# Design review: a minibinder for bacterial 2-amino-4-hydroxy-6-hydroxymethyldihydropteridine pyrophosphokinase

Target sequence: MERVFISAGSNLGDRQANLERALVTLDMKGVLLKKRSSLFETEPVGFRDQPWFLNMAVEVETYMPALDLLKVCHEIENAHGRVRTFRGAPRSLDLDILFYGDRVIHTDGLRIPHPRLTERRFVLEPLAEIAPEFVHPLLGESVRRLLEVCPDIAVVRPFNRGDVPR

Starting binder sequence: MGIVEELRARIEEKLEELRKARLSKRAKQRAIRKFIYDIVYGDFDFTPEEFEELVSFVKSIRKTMKEL

Predicted structure:
């Protein structure tokens, strides 16, 4: 099985319900959920008049080849009524593969590690919560270090952090 | 000179440029990460062997990158 990290985001409709349903669907397709971050509320990039995102990171395990996993992620996004209007438009669900084991992949529509993750605080904050010691297979830096030096100043804040059940 | 050898030379040249630059360590490390990402994820036509060679080279210079 491959150890995989995925970033999930939503800023349209019931954001939390969209993320929760996406995780259930991943599990039903045999992508085994191992860890999940807290939810983070994040400032939109680009069009500032849109709703804020909820973002989270998940660690999963799968036998699925990386390209097949990408197809599954696209299927889940499409099932959430994804409408391709313009760049930066509000979206009911985004799923991005961040890491696929220790592989460095550059092929038809798939780049792993995700090429933008080091510049995106909304990716790194949730990821650092669940895997701070994970080492970027190309750069050799831990996720914790990548977050420490991340140039992104966009707001990322816990969502319902104080509501954690006891 | 093959494509991987050319790209390795570009990376080595960029490292030397950044070592001499009047920039903070953080800015130098950000610049070299972006430069490497643009090469690795660029529109070059690598064979599988060429890509593995490039990735192996990038891994071999991690210490140099951290010491900028």
């Amino acid at each position: 099985m491959e150890r995989v990290f995925i970033s999930a985001g939503s800023n349209l409709g019931d954001r939390q319900a969209n993320l929760e349903r996406a995780l259930v669907t991943l599990d039903m397709k045999g992508v085994l959920l191992k860890k999940r971050s807290s939810l983070f509320e994040t400032e939109p990039v680009g069009f500032r008049d849109q709703p804020w995102f909820l973002n989270m990171a998940v660690e999963v395990e799968t036998y699925m080849p990386a390209l097949d996993l990408l197809k599954v992620c696209h299927e889940i996004e499409n099932a959430h009524g994804r409408v391709r209007t313009f760049r930066g438009a509000p979206r009911s669900l985004d799923l991005d593969i961040l890491f696929y084991g220790d592989r460095v992949i550059h092929t038809d529509g798939l780049r792993i590690p995700h090429p933008r993750l080091t510049e995106r605080r909304f990716v790194l904050e949730p990821l650092a919560e669940i895997a701070p010691e994970f080492v970027h297979p190309l750069l050799g830096e831990s996720v914790r270090r990548l977050l420490e030096v991340c140039p992104d100043i966009a707001v990322v804040r816990p969502f319902n952090r104080g509501d954690v059940p006891r | 000179m093959g494509i991987v050898e050319e790209l390795r030379a570009r990376i080595e040249e960029k490292l030397e440029e950044l070592r001499k630059a009047r920039l903070s360590k953080r800015a130098k490390q950000r610049a070299i990460r972006k430069f490497i990402y643009d090469i690795v994820y660029g529109d070059f036509d690598f064979t599988p062997e060429e890509f593995e060679e490039l990735v192996s080279f990038v891994k071999s210079i991690r210490k140099t990158m951290k010491e900028l």

All structures and changes in binding described here are computed predictions, not measurements.

## Tyr37 to Thr and Val58 to Arg

Substituting Tyr37 to Thr and Val58 to Arg greatly weakens the binder's predicted affinity. In the starting design, Tyr37 on helix 2 lies against the target's Pro115, His136, Leu138 and Leu139 and hydrogen-bonds to His136, while Val58 on helix 3 also meets Leu138. The candidate cannot be placed reliably on the target. Losing the ring and bringing a charge up to a leucine could both hurt, but their effects cannot be separated. The starting sequence remains the working design.

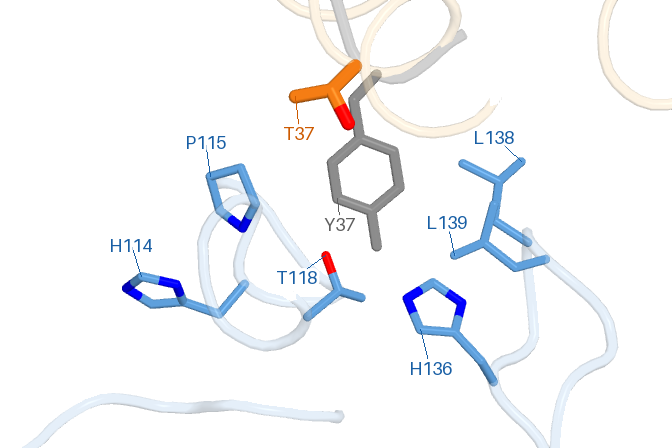
Tyr37 to Thr, overlaid on the earlier pose, with the old side chain gray, the new one orange and target residues including Pro115, His136 and Leu139 blue. Throughout, dashed lines are the polar contacts of just the one model drawn; the description keeps to bonds found in a majority of the models.

## Tyr41 to Val

If Tyr41 is changed to Val, binding is predicted to fall. This helix 2 tyrosine contacts the target's His106, Arg111, Ile112 and Pro115 and hydrogen-bonds to the backbone of Ile112 and Pro113. The candidate's binding position is uncertain, but a short, branched valine probably cannot span the surface that the ring covers. Tyr41 stays.

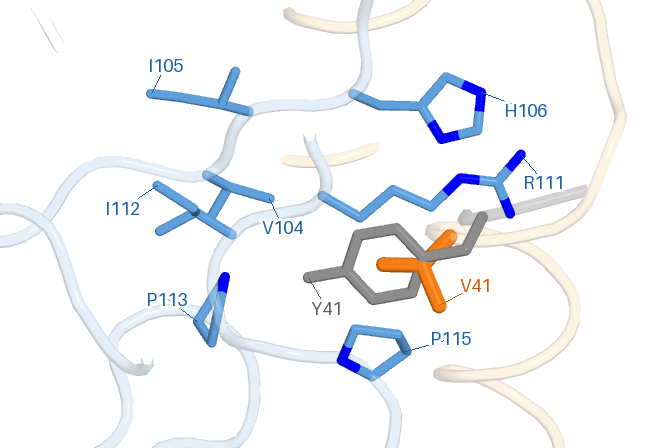
Tyr41 to Val, with target residues including His106, Arg111, Ile112 and Pro113.

## Phe51 to Arg

Modeling suggests that the binder loses affinity on changing Phe51 to Arg. Phe51, on helix 3, rests against the target's Val104 and His106. No dependable arrangement emerges with arginine, whose flexible, charged side chain is likely a poor replacement for a flat, nonpolar ring. The candidate is set aside.

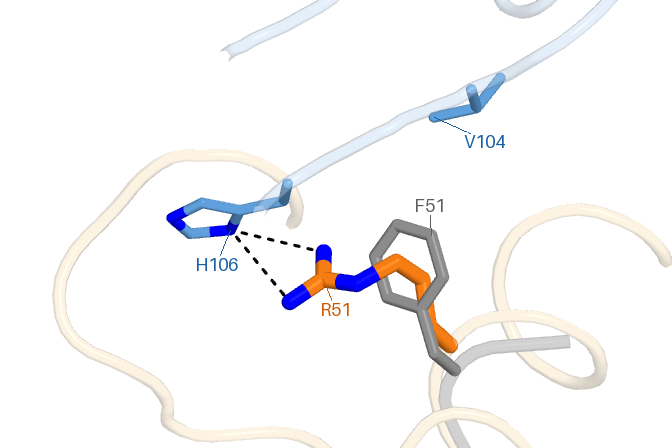
Phe51 to Arg beside the target's Val104 and His106.

## Arg30 to Gln

Substituting Arg30 to Gln leaves predicted affinity about as it is. Arg30, on helix 2, leans on the target's Pro151, whereas glutamine hydrogen-bonds to the backbone of target Val149. The binder's Phe51 also picks up target Ile105. The exchange appears roughly even, and the working design keeps Arg30.

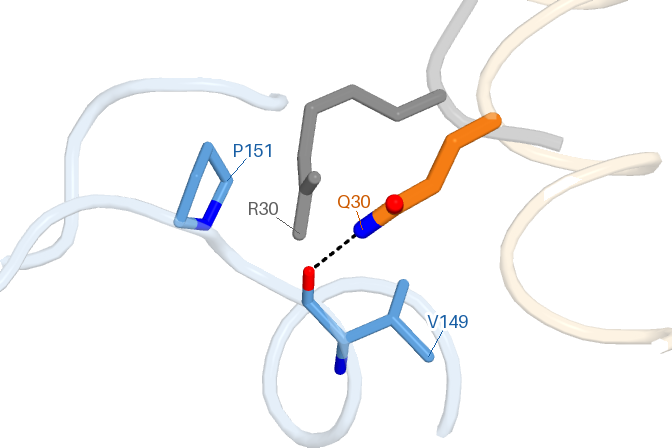
Arg30 to Gln beside the target's Val149 and Pro151.

## Arg26 to Trp and Phe51 to Tyr

If Arg26 to Trp and Phe51 to Tyr are applied together, binding is expected to go down. Arg26, on helix 2, hydrogen-bonds to the backbone of the target's Glu148 and touches Val149. Tryptophan may be unable to keep that bond, while tyrosine adds a polar hydroxyl to the ring facing target Val104 and His106. The modeled complex is unreliable and either substitution could be responsible, so the cause stays open. Neither is kept.

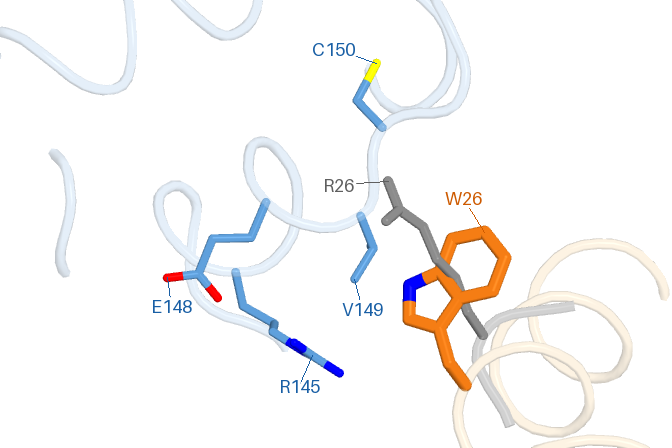
Arg26 to Trp with the target's Arg145, Glu148, Val149 and Cys150.

## Arg30 to Leu and Lys59 to Asn

With Arg30 to Leu and Lys59 to Asn, modeling suggests that the binder loses affinity. In the working design, Arg30 contacts the target's Pro151, and Lys59 on helix 3 only grazes target Pro137 and Leu138. These modest contacts do not explain the loss, and the candidate gives no trustworthy structure to inspect. Both substitutions are dropped.

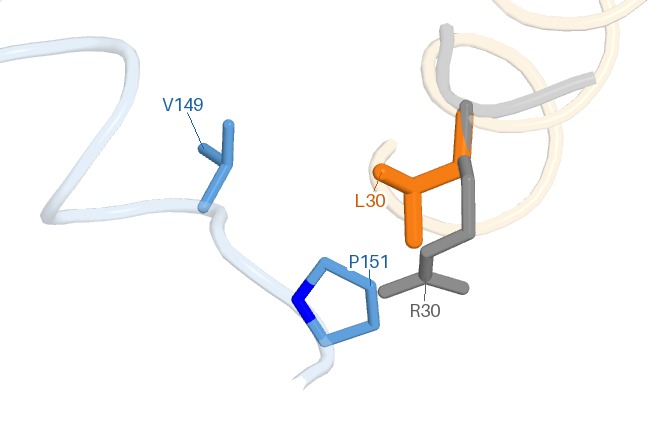
Arg30 to Leu near the target's Val149 and Pro151.

## Arg30 to Trp

Changing Arg30 to Trp makes little difference to predicted affinity. The indole sits against the target's Pro151, as arginine does. Elsewhere, binder Arg33 reaches target Glu141 and binder Tyr37 reaches target Thr118. Aromatic rings often pair well with proline, but no clear benefit follows here, and the working design is unchanged.

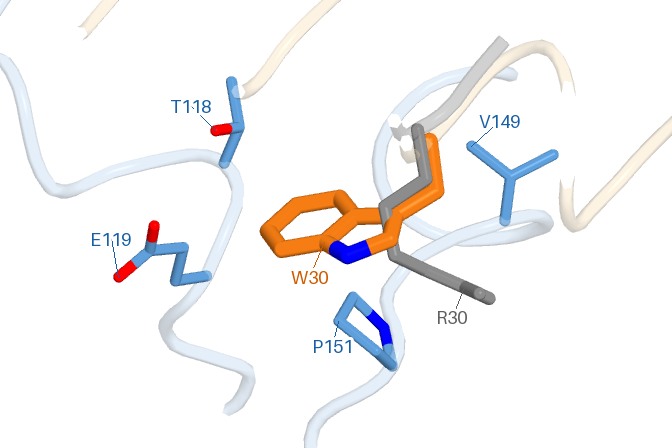
Arg30 to Trp with the target's Thr118, Glu119, Val149 and Pro151.

## Arg30 to Tyr and Lys66 to His

If the binder takes Arg30 to Tyr and Lys66 to His, predicted binding stays roughly flat. Tyrosine preserves the contact with target Pro151. Lys66, on helix 3, lies along the target's Glu141 and hydrogen-bonds to the Gly140 backbone; histidine bonds to Glu141 instead, plausibly an even trade. Binder Arg33 and Tyr37 add contacts with target Leu146 and Thr118, respectively. Neither substitution is carried forward.

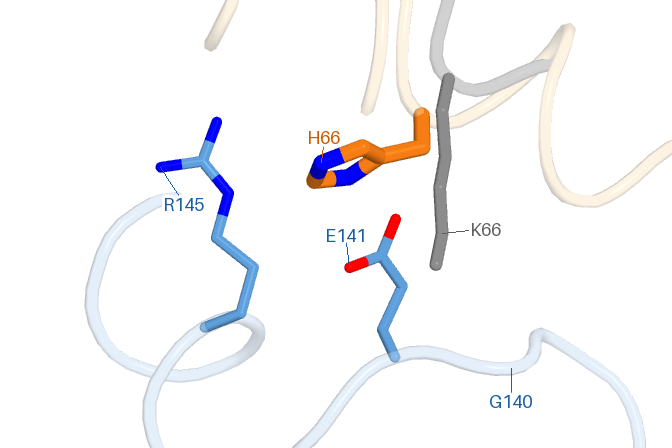
Lys66 to His with the target's Gly140, Glu141 and Arg145.

## Arg30 to Leu

Modeling suggests that the binder retains its affinity with Arg30 to Leu alone. Leucine still meets the target's Pro151, and binder Arg26 gains a hydrogen bond to the backbone of target Val149. Position 30 evidently tolerates varied chemistry, which points to Lys59 to Asn, alone or in combination, as the source of the earlier pair's loss. Arg30 remains.

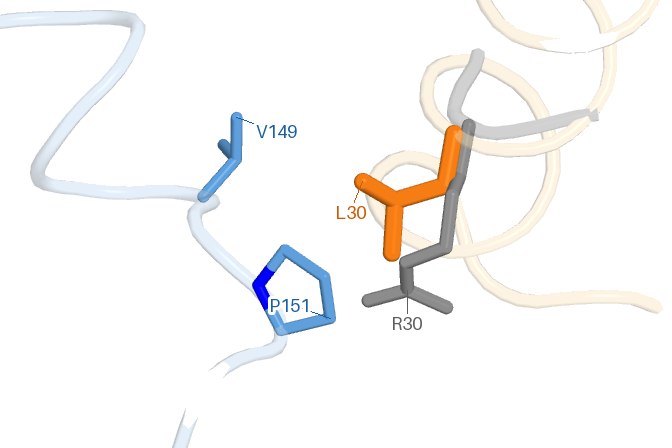
Arg30 to Leu as a single substitution, with the target's Val149 and Pro151.

## Lys59 to Leu

Substituting Lys59 to Leu weakens predicted affinity. Lysine makes only glancing contact with the target's Pro137 and Leu138, and the leucine candidate has no well-defined placement, so the contacts offer no explanation. Lysine might help by supporting the binder's own helix or charge balance. It stays in the working design.

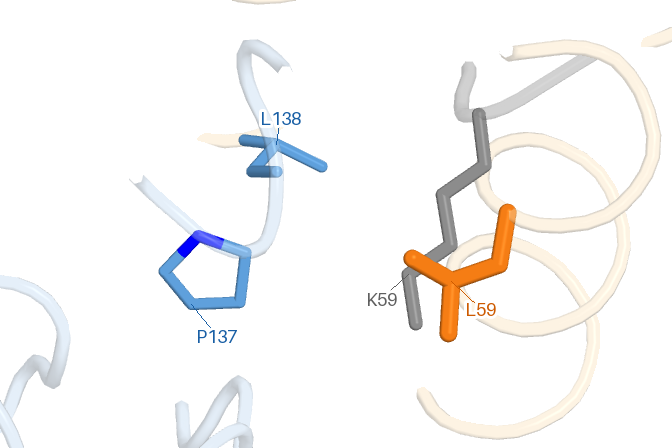
Lys59 to Leu near the target's Pro137 and Leu138.

## Tyr37 to Trp and Lys59 to Arg

If Tyr37 to Trp is combined with Lys59 to Arg, binding is predicted to drop. The substitutions conserve aromatic character and positive charge, yet the modeled complex becomes uncertain. Tryptophan may be too bulky for tyrosine's place among the target's Pro115, His136 and Leu139, and it lacks the hydroxyl. Position 59 is also sensitive, however, so the loss cannot be assigned to either. The pair is set aside.

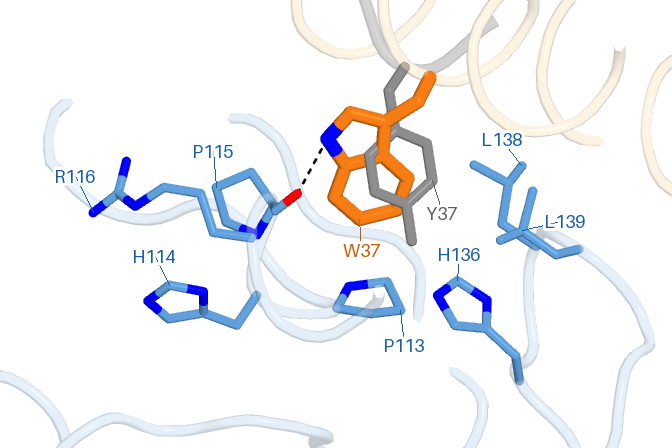
Tyr37 to Trp among target residues including Pro115, His136, Leu138 and Leu139.

## Glu17 to Arg and Lys66 to Arg

On changing Glu17 to Arg and Lys66 to Arg, the binder keeps about the same modeled affinity. Position 17, on helix 1, has no persistent contact with the target in either form. Arg66 reproduces lysine's hydrogen bond to the target's Gly140 backbone and its contact with Glu141, as might be expected of another long, basic side chain. Neither is adopted.

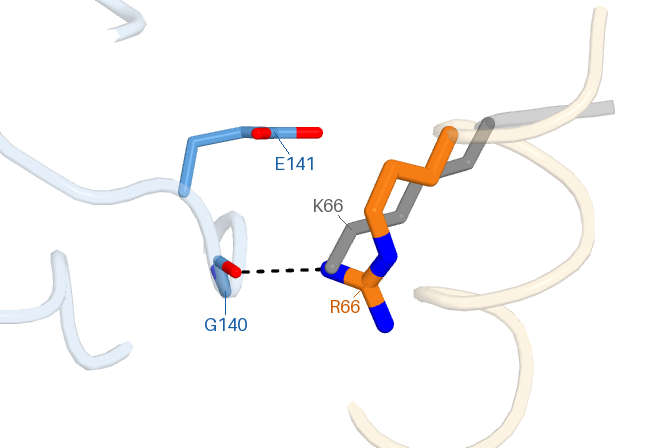
Lys66 to Arg beside the target's Gly140 and Glu141.

## Val55 to Phe

Changing Val55 to Phe lowers predicted affinity. Val55, on helix 3, sits against the target's Val104. The candidate cannot be positioned with confidence, but a reasonable inference is that the larger ring crowds a spot where valine already fits. Val55 is retained.

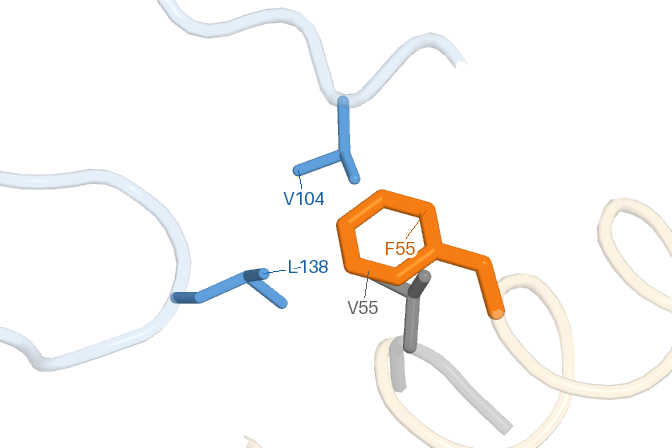
Val55 to Phe with the target's Val104 and Leu138.

## Arg33 to Tyr

If Arg33 is changed to Tyr, predicted binding rises sharply. Arginine at this helix 2 position contacts only the target's Leu139. Tyrosine keeps that contact, extends to Glu141, Leu146 and Val149, and hydrogen-bonds to Glu141. A ring probably suits this largely nonpolar patch better than a charged side chain does. Binder Arg30 also gains a hydrogen bond to the backbone of target Val149, while binder Tyr37 loses touch with target Leu138. This candidate becomes the working design.

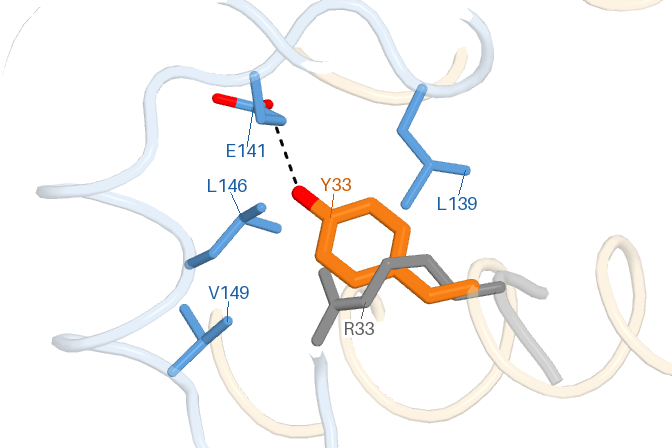
Arg33 to Tyr with the target's Leu139, Glu141, Leu146 and Val149.

## Tyr41 to Phe

Modeling suggests that the binder gains affinity on changing Tyr41 to Phe. Removing the hydroxyl gives up hydrogen bonds to the backbone of the target's Ile112 and Pro113. The ring still meets His106 and Arg111 and now also nestles against Val104 and Ile112, while the Phe41 backbone hydrogen-bonds to target Arg111. Given the loss with valine, the ring seems to be what matters; the hydroxyl's bonds may not repay the cost of taking it out of water. Phe41 joins Tyr33 in the working design.

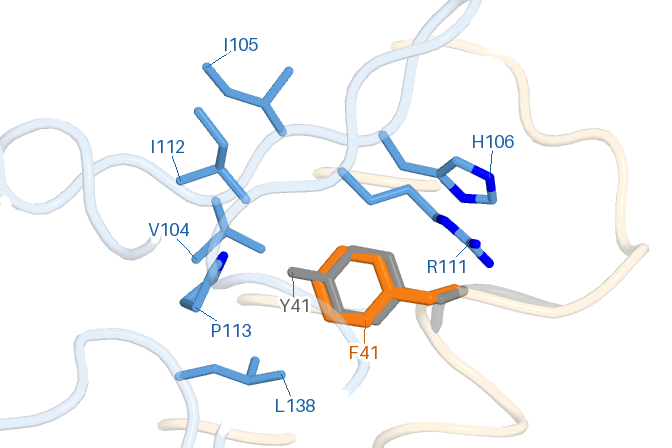
Tyr41 to Phe with target residues including Val104, His106, Arg111 and Ile112.

## Tyr33 to Phe and Arg62 to Trp

Together, Tyr33 to Phe and Arg62 to Trp improve predicted affinity. Phe33 covers the same target residues as tyrosine, without the hydrogen bond to Glu141. On helix 3, Arg62 contacts the target's Leu139 and Gly140 and hydrogen-bonds to the backbone of Pro137 and Leu138. Tryptophan keeps the Leu138 bond and lies along the loop from Pro137 to Gly140.

Elsewhere, binder Gln29 gains a hydrogen bond to target Glu141, binder Tyr37 bonds to the target's Pro113 backbone, and binder Met65 meets target Leu139. The binder's Tyr37, Phe41 and Phe51 respectively lose the Thr118 contact, the Arg111 hydrogen bond and the Ile105 contact on the target. Broader nonpolar coverage may explain the gain, though neither substitution is tested alone. Both are kept.

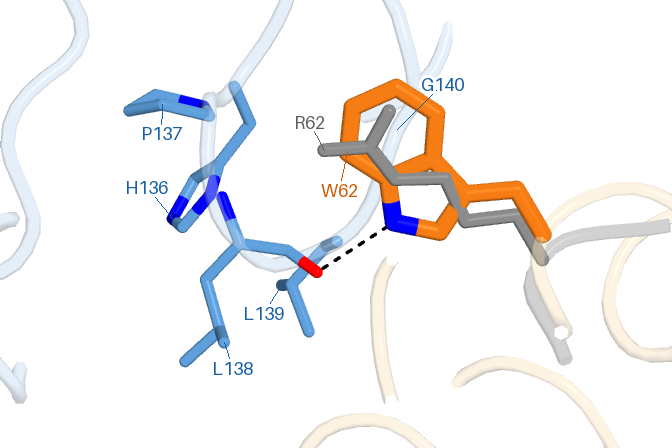
Arg62 to Trp along the target's His136, Pro137, Leu138, Leu139 and Gly140.

## The resulting design

The best design in the series carries Arg33 to Phe, Tyr41 to Phe and Arg62 to Trp, and is predicted to bind far better than the start.

Final sequence: MGIVEELRARIEEKLEELRKARLSKRAKQRAIFKFIYDIVFGDFDFTPEEFEELVSFVKSIWKTMKEL

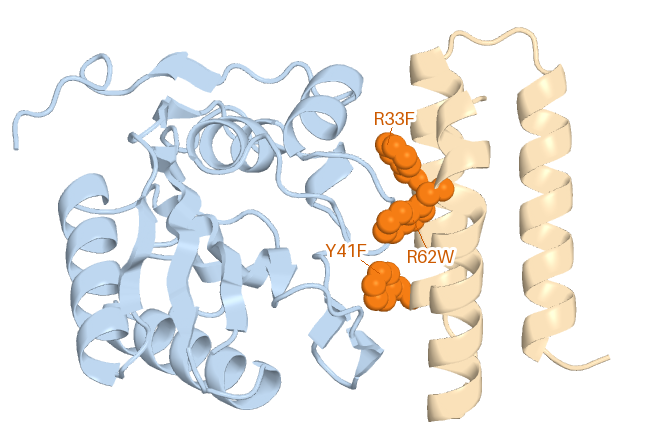
The whole final complex, with the target pale blue, the binder pale orange and side chains that differ from the start as orange spheres.

## What the predictions favor

The predictions favor an interface built on aromatic side chains from binder helices 2 and 3. Position 33 does well with Phe or Tyr against the target's Leu139, Leu146 and Val149. Position 41 prefers Phe against target Val104, His106, Arg111 and Ile112. Trp62, at least alongside Phe33, suits the target loop from Pro137 to Gly140. Tyr37 supplies both a ring and hydrogen bonding near target Pro115 and His136, although its replacements are tested only in pairs. The binder's Phe51, Val55 and Val58 complete the nonpolar face.

Binder positions 30 and 66 accept several side chains without clear predicted gain. The predictions argue against shrinking position 41 to Val, putting Arg at 51, enlarging Val55 to Phe, or replacing Lys59, however slight its contact looks. Evidence from paired substitutions also advises caution in replacing Arg26 or Tyr37, or placing a charge at 58.